Client: Which surface of the target does this nanobody cover? The target is an ASCH domain-containing protein from bacteria, and these are the two starting chains.

Target sequence: MKSRTYTGINIQWPISEEITSGRKTIETRTYALPEKFLNQEMLLIETPGKSQAFKSRIVAIIKFVSSTEYKSKTEFYKDVSKHLVDKNSPWAWKDKKKYGWGVKVIKTFSPPIEFKGKKGIVYTKNISVDHWN

Starting nanobody sequence: QVQLVESGGGLVQAGGSLRLSCAASGRTSSTYAMGWFRQAPGKERESVAAISPSGRSTHYADSVKGRFTISRDNSKNTVYLQMNSLKPEDTAVYYCAALQPPTGDEVESYDYWGQGTQVTVSS

The predicted pose of the binder on its target:
Amino acid sequence: MKSRTYTGINIQWPISEEITSGRKTIETRTYALPEKFLNQEMLLIETPGKSQAFKSRIVAIIKFVSSTEYKSKTEFYKDVSKHLVDKNSPWAWKDKKKYGWGVKVIKTFSPPIEFKGKKGIVYTKNISVDHWN
Amino acid sequence: QVQLVESGGGLVQAGGSLRLSCAASGRTSSTYAMGWFRQAPGKERESVAAISPSGRSTHYADSVKGRFTISRDNSKNTVYLQMNSLKPEDTAVYYCAALQPPTGDEVESYDYWGQGTQVTVSS
């Protein structure tokens, strides 16, 4: 058994599950993927949000494999099948730039690993996770 | 705007069952995660169960796992809470809520709530 250290990214349920299921292959943000995360294994930390039905937990190892700046609303919605953000979404196209971070799921954890998360942050550094080769 | 109406509450003996319904009207609820919450007298409102927009994913409070089941029928814009093996501690007003998808880094979210339905479990 090996223990490895990762950076975790907080993504709120149910968006987190769209990623772990493979339905969402592009995570959308208003900034480009930091270069240090490109092609790096990261932990997906699922947060409950307003559902409050569970505590934050580690659900997967993921990898961001690309960062694409969308230049227009038309270009953004051509990828709707990948990012799952339609015109009715709270994350719909507005006057701000949108970036698509291509995401792959490396491994899922069943059951999820308990994690004491912090509100108001996106990334948590130096998380140790035991996993099997 | 979404309007939510709970029904199915009532008085039941411990060990009994009830099924709550939450009917949505106005705009469709199929784009929202839905939750059941409860509030007993003198206590803060607490989460009971949640279900994803597609119905594929559910979550439950530890106190109700194995006894309660959340489900949805998007063709009827209705969410259900099947409550089995009821205990006096389950006595509360039960509310359903339509929850905005979790925000990305720059999107405000908000919730729609029903008026609640009373569930009373006698010993």

Consultant: It covers a patch centred on two target tryptophans, W13 and W91. Around them lie P14, Q12 and F54, the loop K50, S51 and Q52, and charged residues such as E17 and R23. In the starting model, CDR2 sits over W13 and P14, while CDR3 reaches W91, Q12 and K50. The binder's D111 forms a salt bridge with the target's K50. Residues are numbered sequentially along each chain, not by an antibody scheme. Both the structures and the verdicts here are computed; no affinity has been measured.

Client: The first mutant carries P101T, V107N and D111E, all in CDR3. How does it compare with the starting design?

Consultant: It is predicted to stabilize the complex, so all three replacements carry forward into the template. P101 packs against W91, whereas T101 moves to Q12 and P14, and neighbouring P102 takes up W91. Position 107 has no steady target contact before or after, and E111 keeps the salt bridge with K50. Threonine's small, polar side chain may suit the edge near Q12, but the replacements came together, so none earns the credit alone.

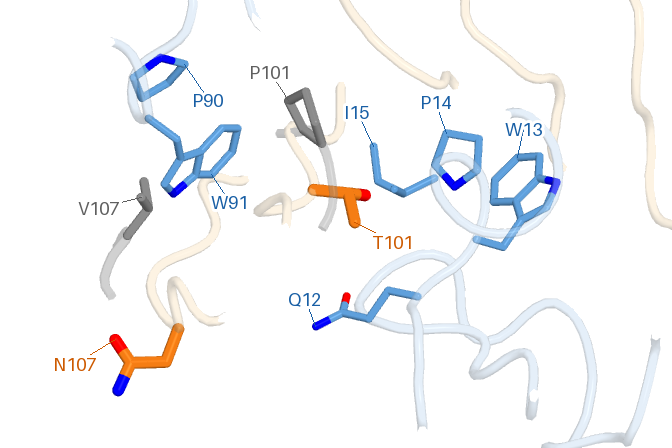
P101T and V107N near target residues Q12, P14 and W91, with the old side chains gray, the new ones orange and the target's residues blue. In every panel, a dashed line is a polar contact in that particular model; the discussion ignores those that don't recur across predictions.

Client: Next come S52I and S57P in CDR2, with T103I in CDR3. What happens?

Consultant: Predicted affinity falls sharply, and the template stays as it was. There, S52 packs on W13, S57 hydrogen-bonds to W13 and E17, and T103 packs on V85. The mutant has no reliably modelled binding position, so its contacts can't explain the loss. One possible factor is that proline lacks the hydroxyl serine has at 57.

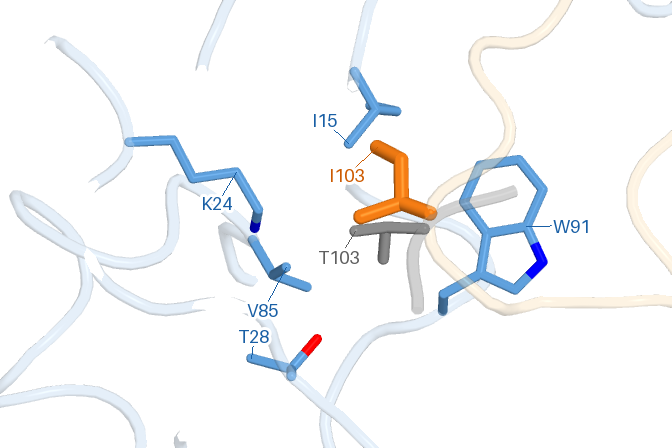
T103I laid onto the earlier design's pose, near target residues V85 and W91.

Client: What about H59Q alone, in CDR2?

Consultant: This single replacement is predicted to destabilize the complex severely, and H59 stays. H59 packs on W13 and F54 and hydrogen-bonds to W13 and R57. Q59 still packs there and keeps the bond to R57, but loses the one to W13. Farther away, Q100 and the backbone of E108 let go of W91. Glutamine has no aromatic ring, which probably makes it a poorer partner for W13 and F54.

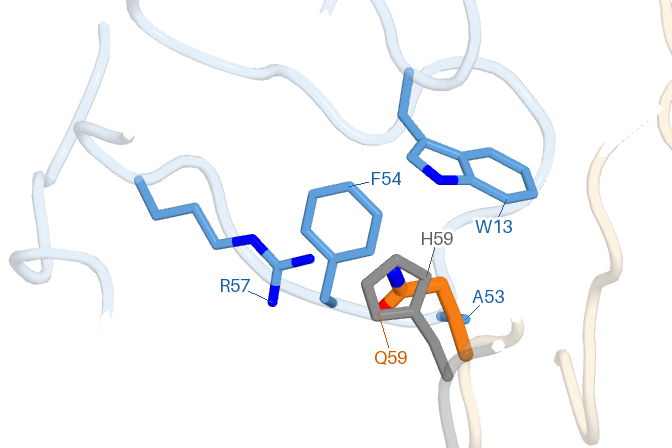
H59Q beside target residues W13, F54 and R57.

Client: A50D is also a single CDR2 replacement. Does a charge work there?

Consultant: Yes: predicted affinity rises, and D50 joins the template. A50 only packs on W13; D50 packs on W13 and S51 and hydrogen-bonds to S51. Aspartate's polar group likely suits that serine. The binder also shifts, with the backbones of T103, G104 and D105 now bonding to Q12, so the gain may not come from the side chain alone.

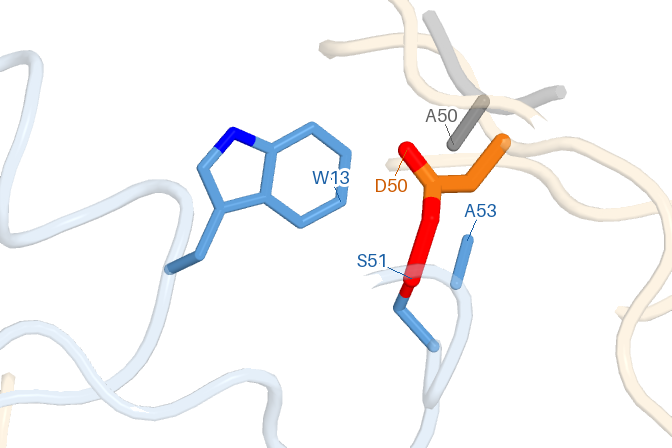
A50D beside target residues W13 and S51.

Client: Now D50N and S52E in CDR2, plus G104P in CDR3. Where does that mutant land?

Consultant: Far below the template in predicted affinity, so none of it is kept. In the template, D50 bonds to S51, S52 packs on W13, and G104 uses its backbone to bond with Q12 and E27. No dependable pose exists for the mutant. Proline has no backbone N–H and is rigid, so it may fit badly at 104, though the other two replacements could share the blame.

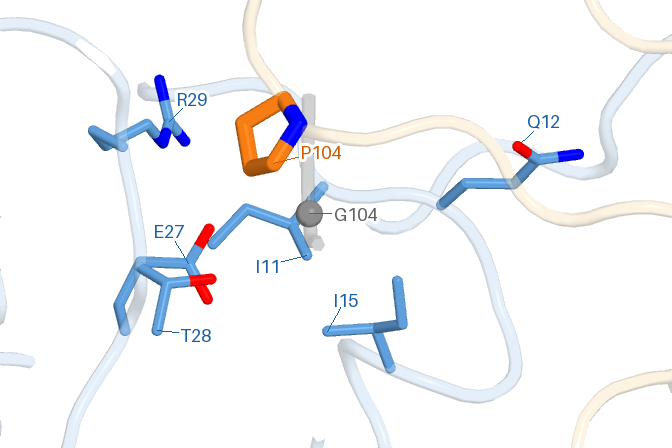
G104P near target residues Q12, E27 and T28.

Client: And S52A in CDR2 with G104I and D105I in CDR3?

Consultant: The complex is again predicted to be strongly destabilized, and the template is unchanged. It has S52 on W13, G104 bonding through its backbone to Q12 and E27, and D105 packing on R29 while its backbone bonds to Q12. Again the mutant's placement is too uncertain to read. Isoleucine at 105 removes a negative charge beside positively charged R29, a plausible but unproven cost.

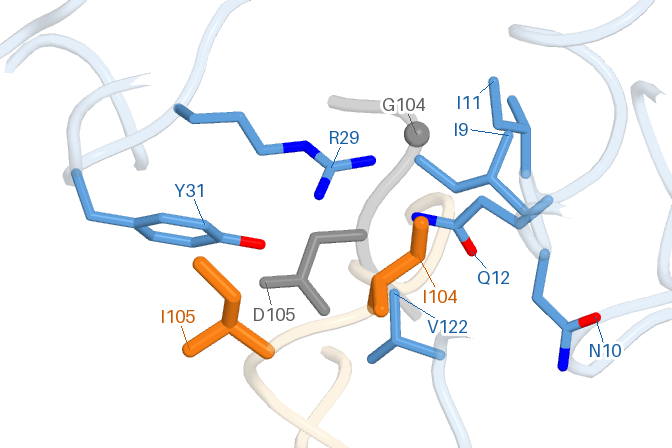
G104I and D105I laid onto the earlier design's pose, near target residues Q12 and R29.

Client: The next mutant combines S30Y in CDR1, D50A in CDR2 and P102A in CDR3. Does undoing D50 hurt?

Consultant: Not in this company: the mutant is predicted to stabilize the complex. Y30, D50A and A102 all enter the template, which returns position 50 to alanine. A50 gives up the bond to S51 but still packs on W13, and L99 now packs on S51. Y30 only grazes D86. P102 packs on W91 with its backbone bonded to T28; A102 packs on V85 and W91 with its backbone bonded to K24. Perhaps small alanine lets CDR3 settle closer, but the three effects can't be separated.

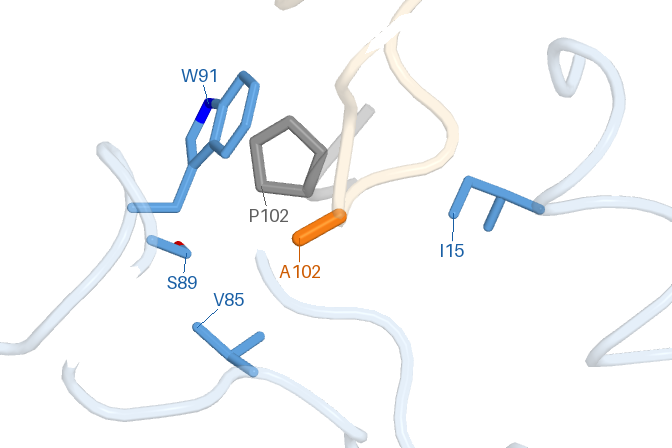
P102A near target residues V85 and W91.

Client: Then I51D, alone, in CDR2.

Consultant: Predicted affinity drops a great deal, so I51 remains. The contacts hardly account for it: both side chains make only marginal contact with W13, and the main loss is L99's packing on S51. A charge replacing a greasy side chain may disturb the nanobody's own packing, but the interface doesn't show that.

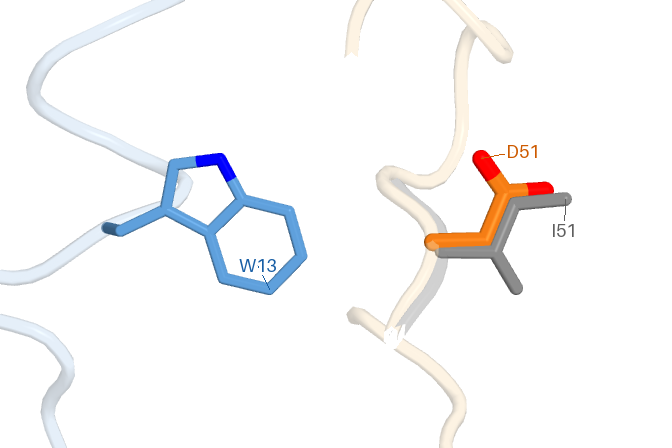
I51D beside target residue W13.

Client: How do P53F and S57Y in CDR2 fare alongside E106R in CDR3?

Consultant: Poorly: the mutant is predicted to be far less stable in complex, and it is set aside. In the template, P53 packs on P14, S57 lightly touches W13 and E17, and E106 packs on and hydrogen-bonds to T47. The new side chains can't be placed with confidence. Two bulky aromatics may crowd this part of CDR2, but the charge reversal at 106 is an equal suspect.

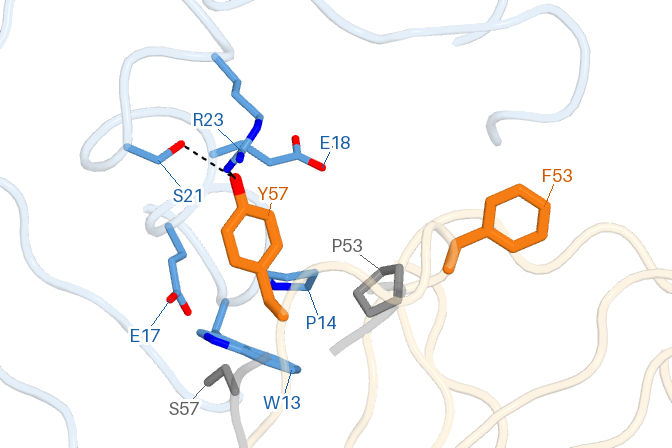
P53F and S57Y near target residues W13, P14 and E17.

Client: T103I returns in CDR3, this time with S109F and Y110N.

Consultant: The prediction is a large loss of affinity, and the template holds. T103's side chain bonds to E27 and to the backbone of T28, and its own backbone bonds to Q12. I103 packs on W91 instead. Y110 packs on P90 and W91, but N110 has no steady contact; neither does F109, where S109 made only slight ones. Isoleucine can't hydrogen-bond through its side chain, a likely part of the cost, shared with the loss of Y110's ring.

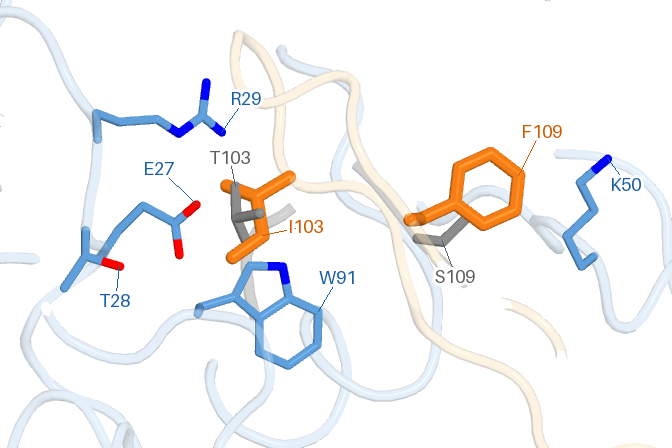
T103I and S109F near target residues E27, T28 and W91, with the old binder laid onto the new pose.

Client: What do R27G in CDR1 and L99D and A102T in CDR3 do together?

Consultant: Together they are predicted to weaken the complex greatly, so all three are dropped. R27's side chain bonds to the backbone of N88, and G27 makes no steady contact. L99 packs on K50 and S51, while D99 scarcely meets K50. T102 keeps the backbone bond to K24 but loses the packing on V85 and W91. Glycine has no side chain to replace arginine's bond, though the damage can't be divided among the three.

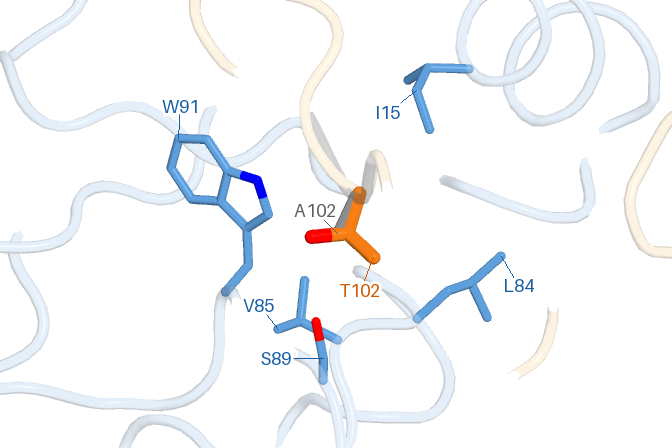
A102T near target residues V85 and W91.

Client: Could a different greasy residue serve at 103? This mutant has T103M, with S109D and Y110F, all in CDR3.

Consultant: Predicted affinity falls far again, and T103 stays. M103 packs on I15, V85 and W91, but T103's bonds to Q12, E27 and T28 are gone. F110 loses the packing on P90 and W91 and only skims K50, as does D109. The whole pose shifts. Methionine's greasy side chain probably can't make up for threonine's polar bonds, although the other two replacements muddy the comparison.

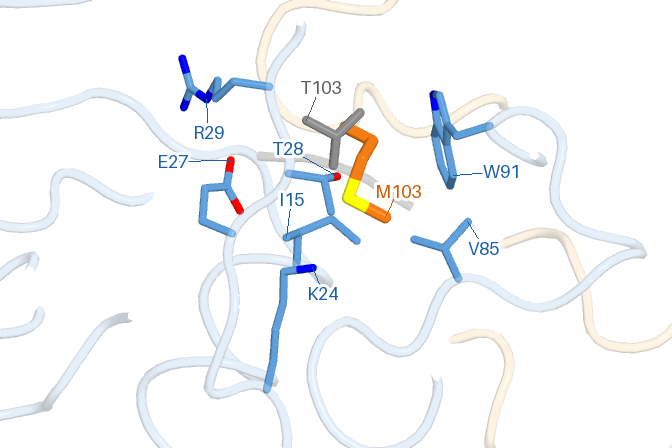
T103M near target residues E27, T28, V85 and W91.

Client: P53F now comes by itself in CDR2. What does it show?

Consultant: It is predicted to destabilize the complex, plainly though not drastically, and P53 is retained. P53 packs on P14; F53 finds no steady target contact. Q100 also leaves P90, and A102 leaves V85. Phenylalanine is probably too bulky to settle where proline does.

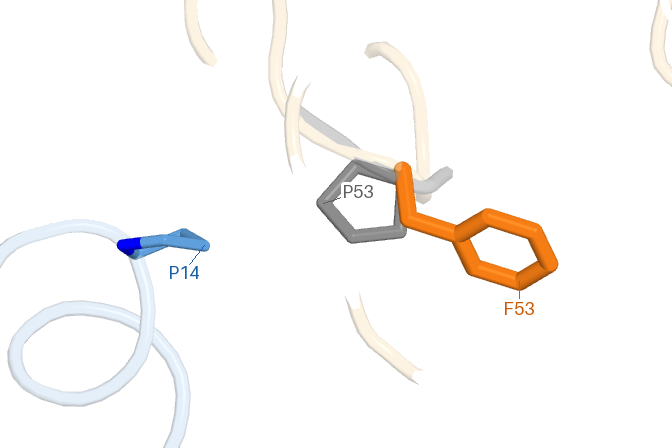
P53F beside target residue P14.

Client: And S57D in CDR2 with E108S and Y110P in CDR3?

Consultant: A steep fall in predicted affinity, with nothing carried forward. E108 packs on and hydrogen-bonds to W91, its backbone bonds to Q12, and Y110 packs on P90 and W91. S57 touches W13 and E17 only lightly. With no trustworthy pose for the mutant, the cause stays open. Proline does lack tyrosine's aromatic ring, which may matter beside W91.

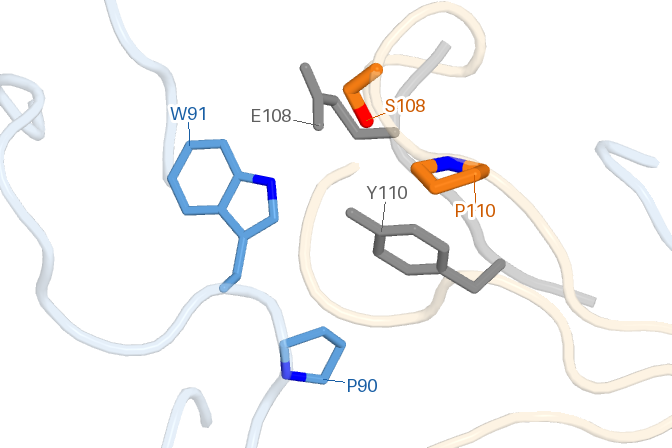
E108S and Y110P near target residues P90 and W91.

Client: The next one has P53L in CDR2, with G104P and D105L in CDR3.

Consultant: The complex is predicted to be much less stable, and the template stands. It keeps P53 on P14, G104's backbone bonds to Q12 and E27, and D105 beside R29. The mutant's position is unresolved, so this is only inference: leucine at 105 gives up the charge that complements R29.

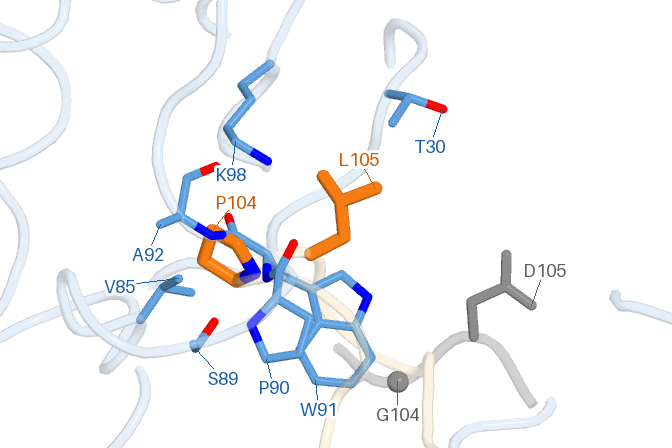
G104P and D105L laid onto the earlier design's pose, near target residues T30, V85 and W91.

Client: What about S52G in CDR2 with T101Y and E106K in CDR3? Tyrosine offers a much larger surface.

Consultant: Even so, predicted affinity falls heavily, and the template is kept. Y101 does spread over Q12, W13, P14, I15 and W91, but T101's hydrogen bond to Q12 disappears. K106 loses E106's contact with T47, G52 touches W13 only faintly, and Q100 leaves W91. The bulk of Y101 may displace its neighbours, so added packing in one spot need not help overall.

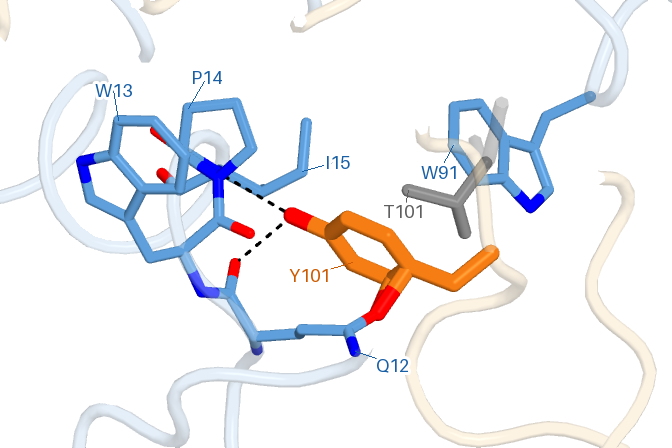
T101Y near target residues Q12, W13, P14 and W91, with the old binder laid onto the new pose.

Client: Now S52K in CDR2, with D105R and E111D in CDR3.

Consultant: This mutant is predicted to destabilize the complex strongly, so S52, D105 and E111 remain. K52 gains salt bridges with E17 and E18 but comes near the like charge of R23, and P53 leaves P14. R105 swaps R29 for Y31, while D111 still pairs with K50. Arginine at 105 brings a positive charge towards R29, which likely repels it; the share of each replacement is unknown.

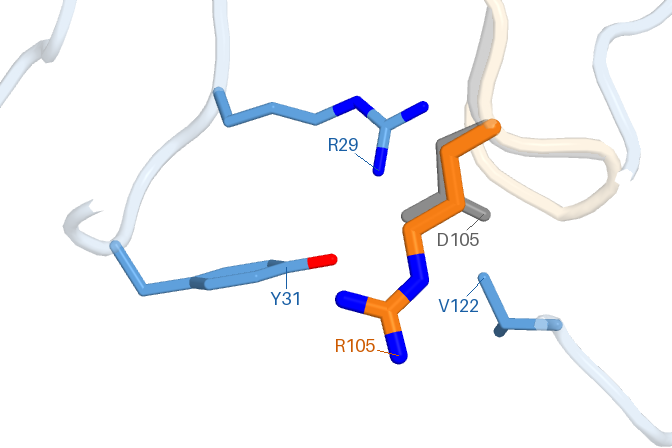
D105R near target residues R29 and Y31.

Client: And R27L in CDR1 with G104K and E108K in CDR3?

Consultant: Predicted affinity collapses here too, and the template is untouched. In it, R27 bonds to the backbone of N88, G104's backbone bonds to Q12 and E27, and E108 bonds to W91. The mutant can't be placed reliably. Leucine can't replace arginine's hydrogen bond, which may contribute, but nothing separates the three.

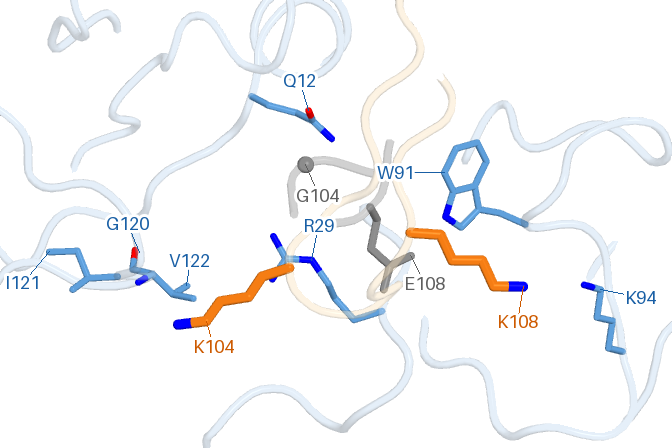
G104K and E108K laid onto the earlier design's pose, near target residues Q12, R29 and W91.

Client: That completes the series. Which design is best overall?

Consultant: The template set by the mutant with S30Y, D50A and P102A. Relative to the start it carries S30Y, P101T, P102A, V107N and D111E, and its predicted affinity is far higher.

Final nanobody sequence: QVQLVESGGGLVQAGGSLRLSCAASGRTSYTYAMGWFRQAPGKERESVAAISPSGRSTHYADSVKGRFTISRDNSKNTVYLQMNSLKPEDTAVYYCAALQTATGDENESYEYWGQGTQVTVSS

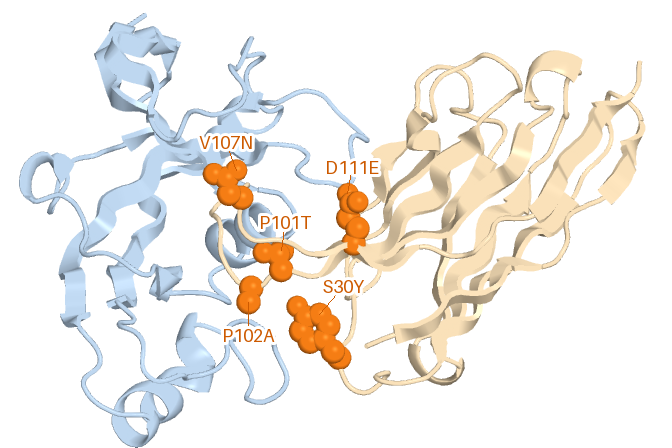
The whole final complex, with the target pale blue, the binder pale orange and the side chains that differ from the start as orange spheres.

Client: So what does this target want from a binder?

Consultant: The predictions favor CDR2 over W13 and P14, and CDR3 along Q12, E27 and W91. The clearest lessons come from single replacements: keep histidine at 59, isoleucine at 51 and proline at 53. Position 50 accepts alanine or aspartate, depending on its surroundings.

In CDR3, the models favor threonine at 103 for its polar bonds; isoleucine and methionine appear only in losing mutants. Glycine at 104 and aspartate at 105, near R29, look worth keeping, as do E106 beside T47, E108 beside W91 and an aromatic tyrosine at 110. Small residues suit 101 and 102, and a greasy leucine suits 99. An acid at 111 pairs with K50. In CDR1, R27 holds the backbone of N88, and in CDR2 a small serine at 52 fits against W13. These readings are less certain, because those positions changed only in combination.

What to avoid, on these predictions, is bulk at 53, charge at 51, and trading CDR3's polar bonds for greasy contact.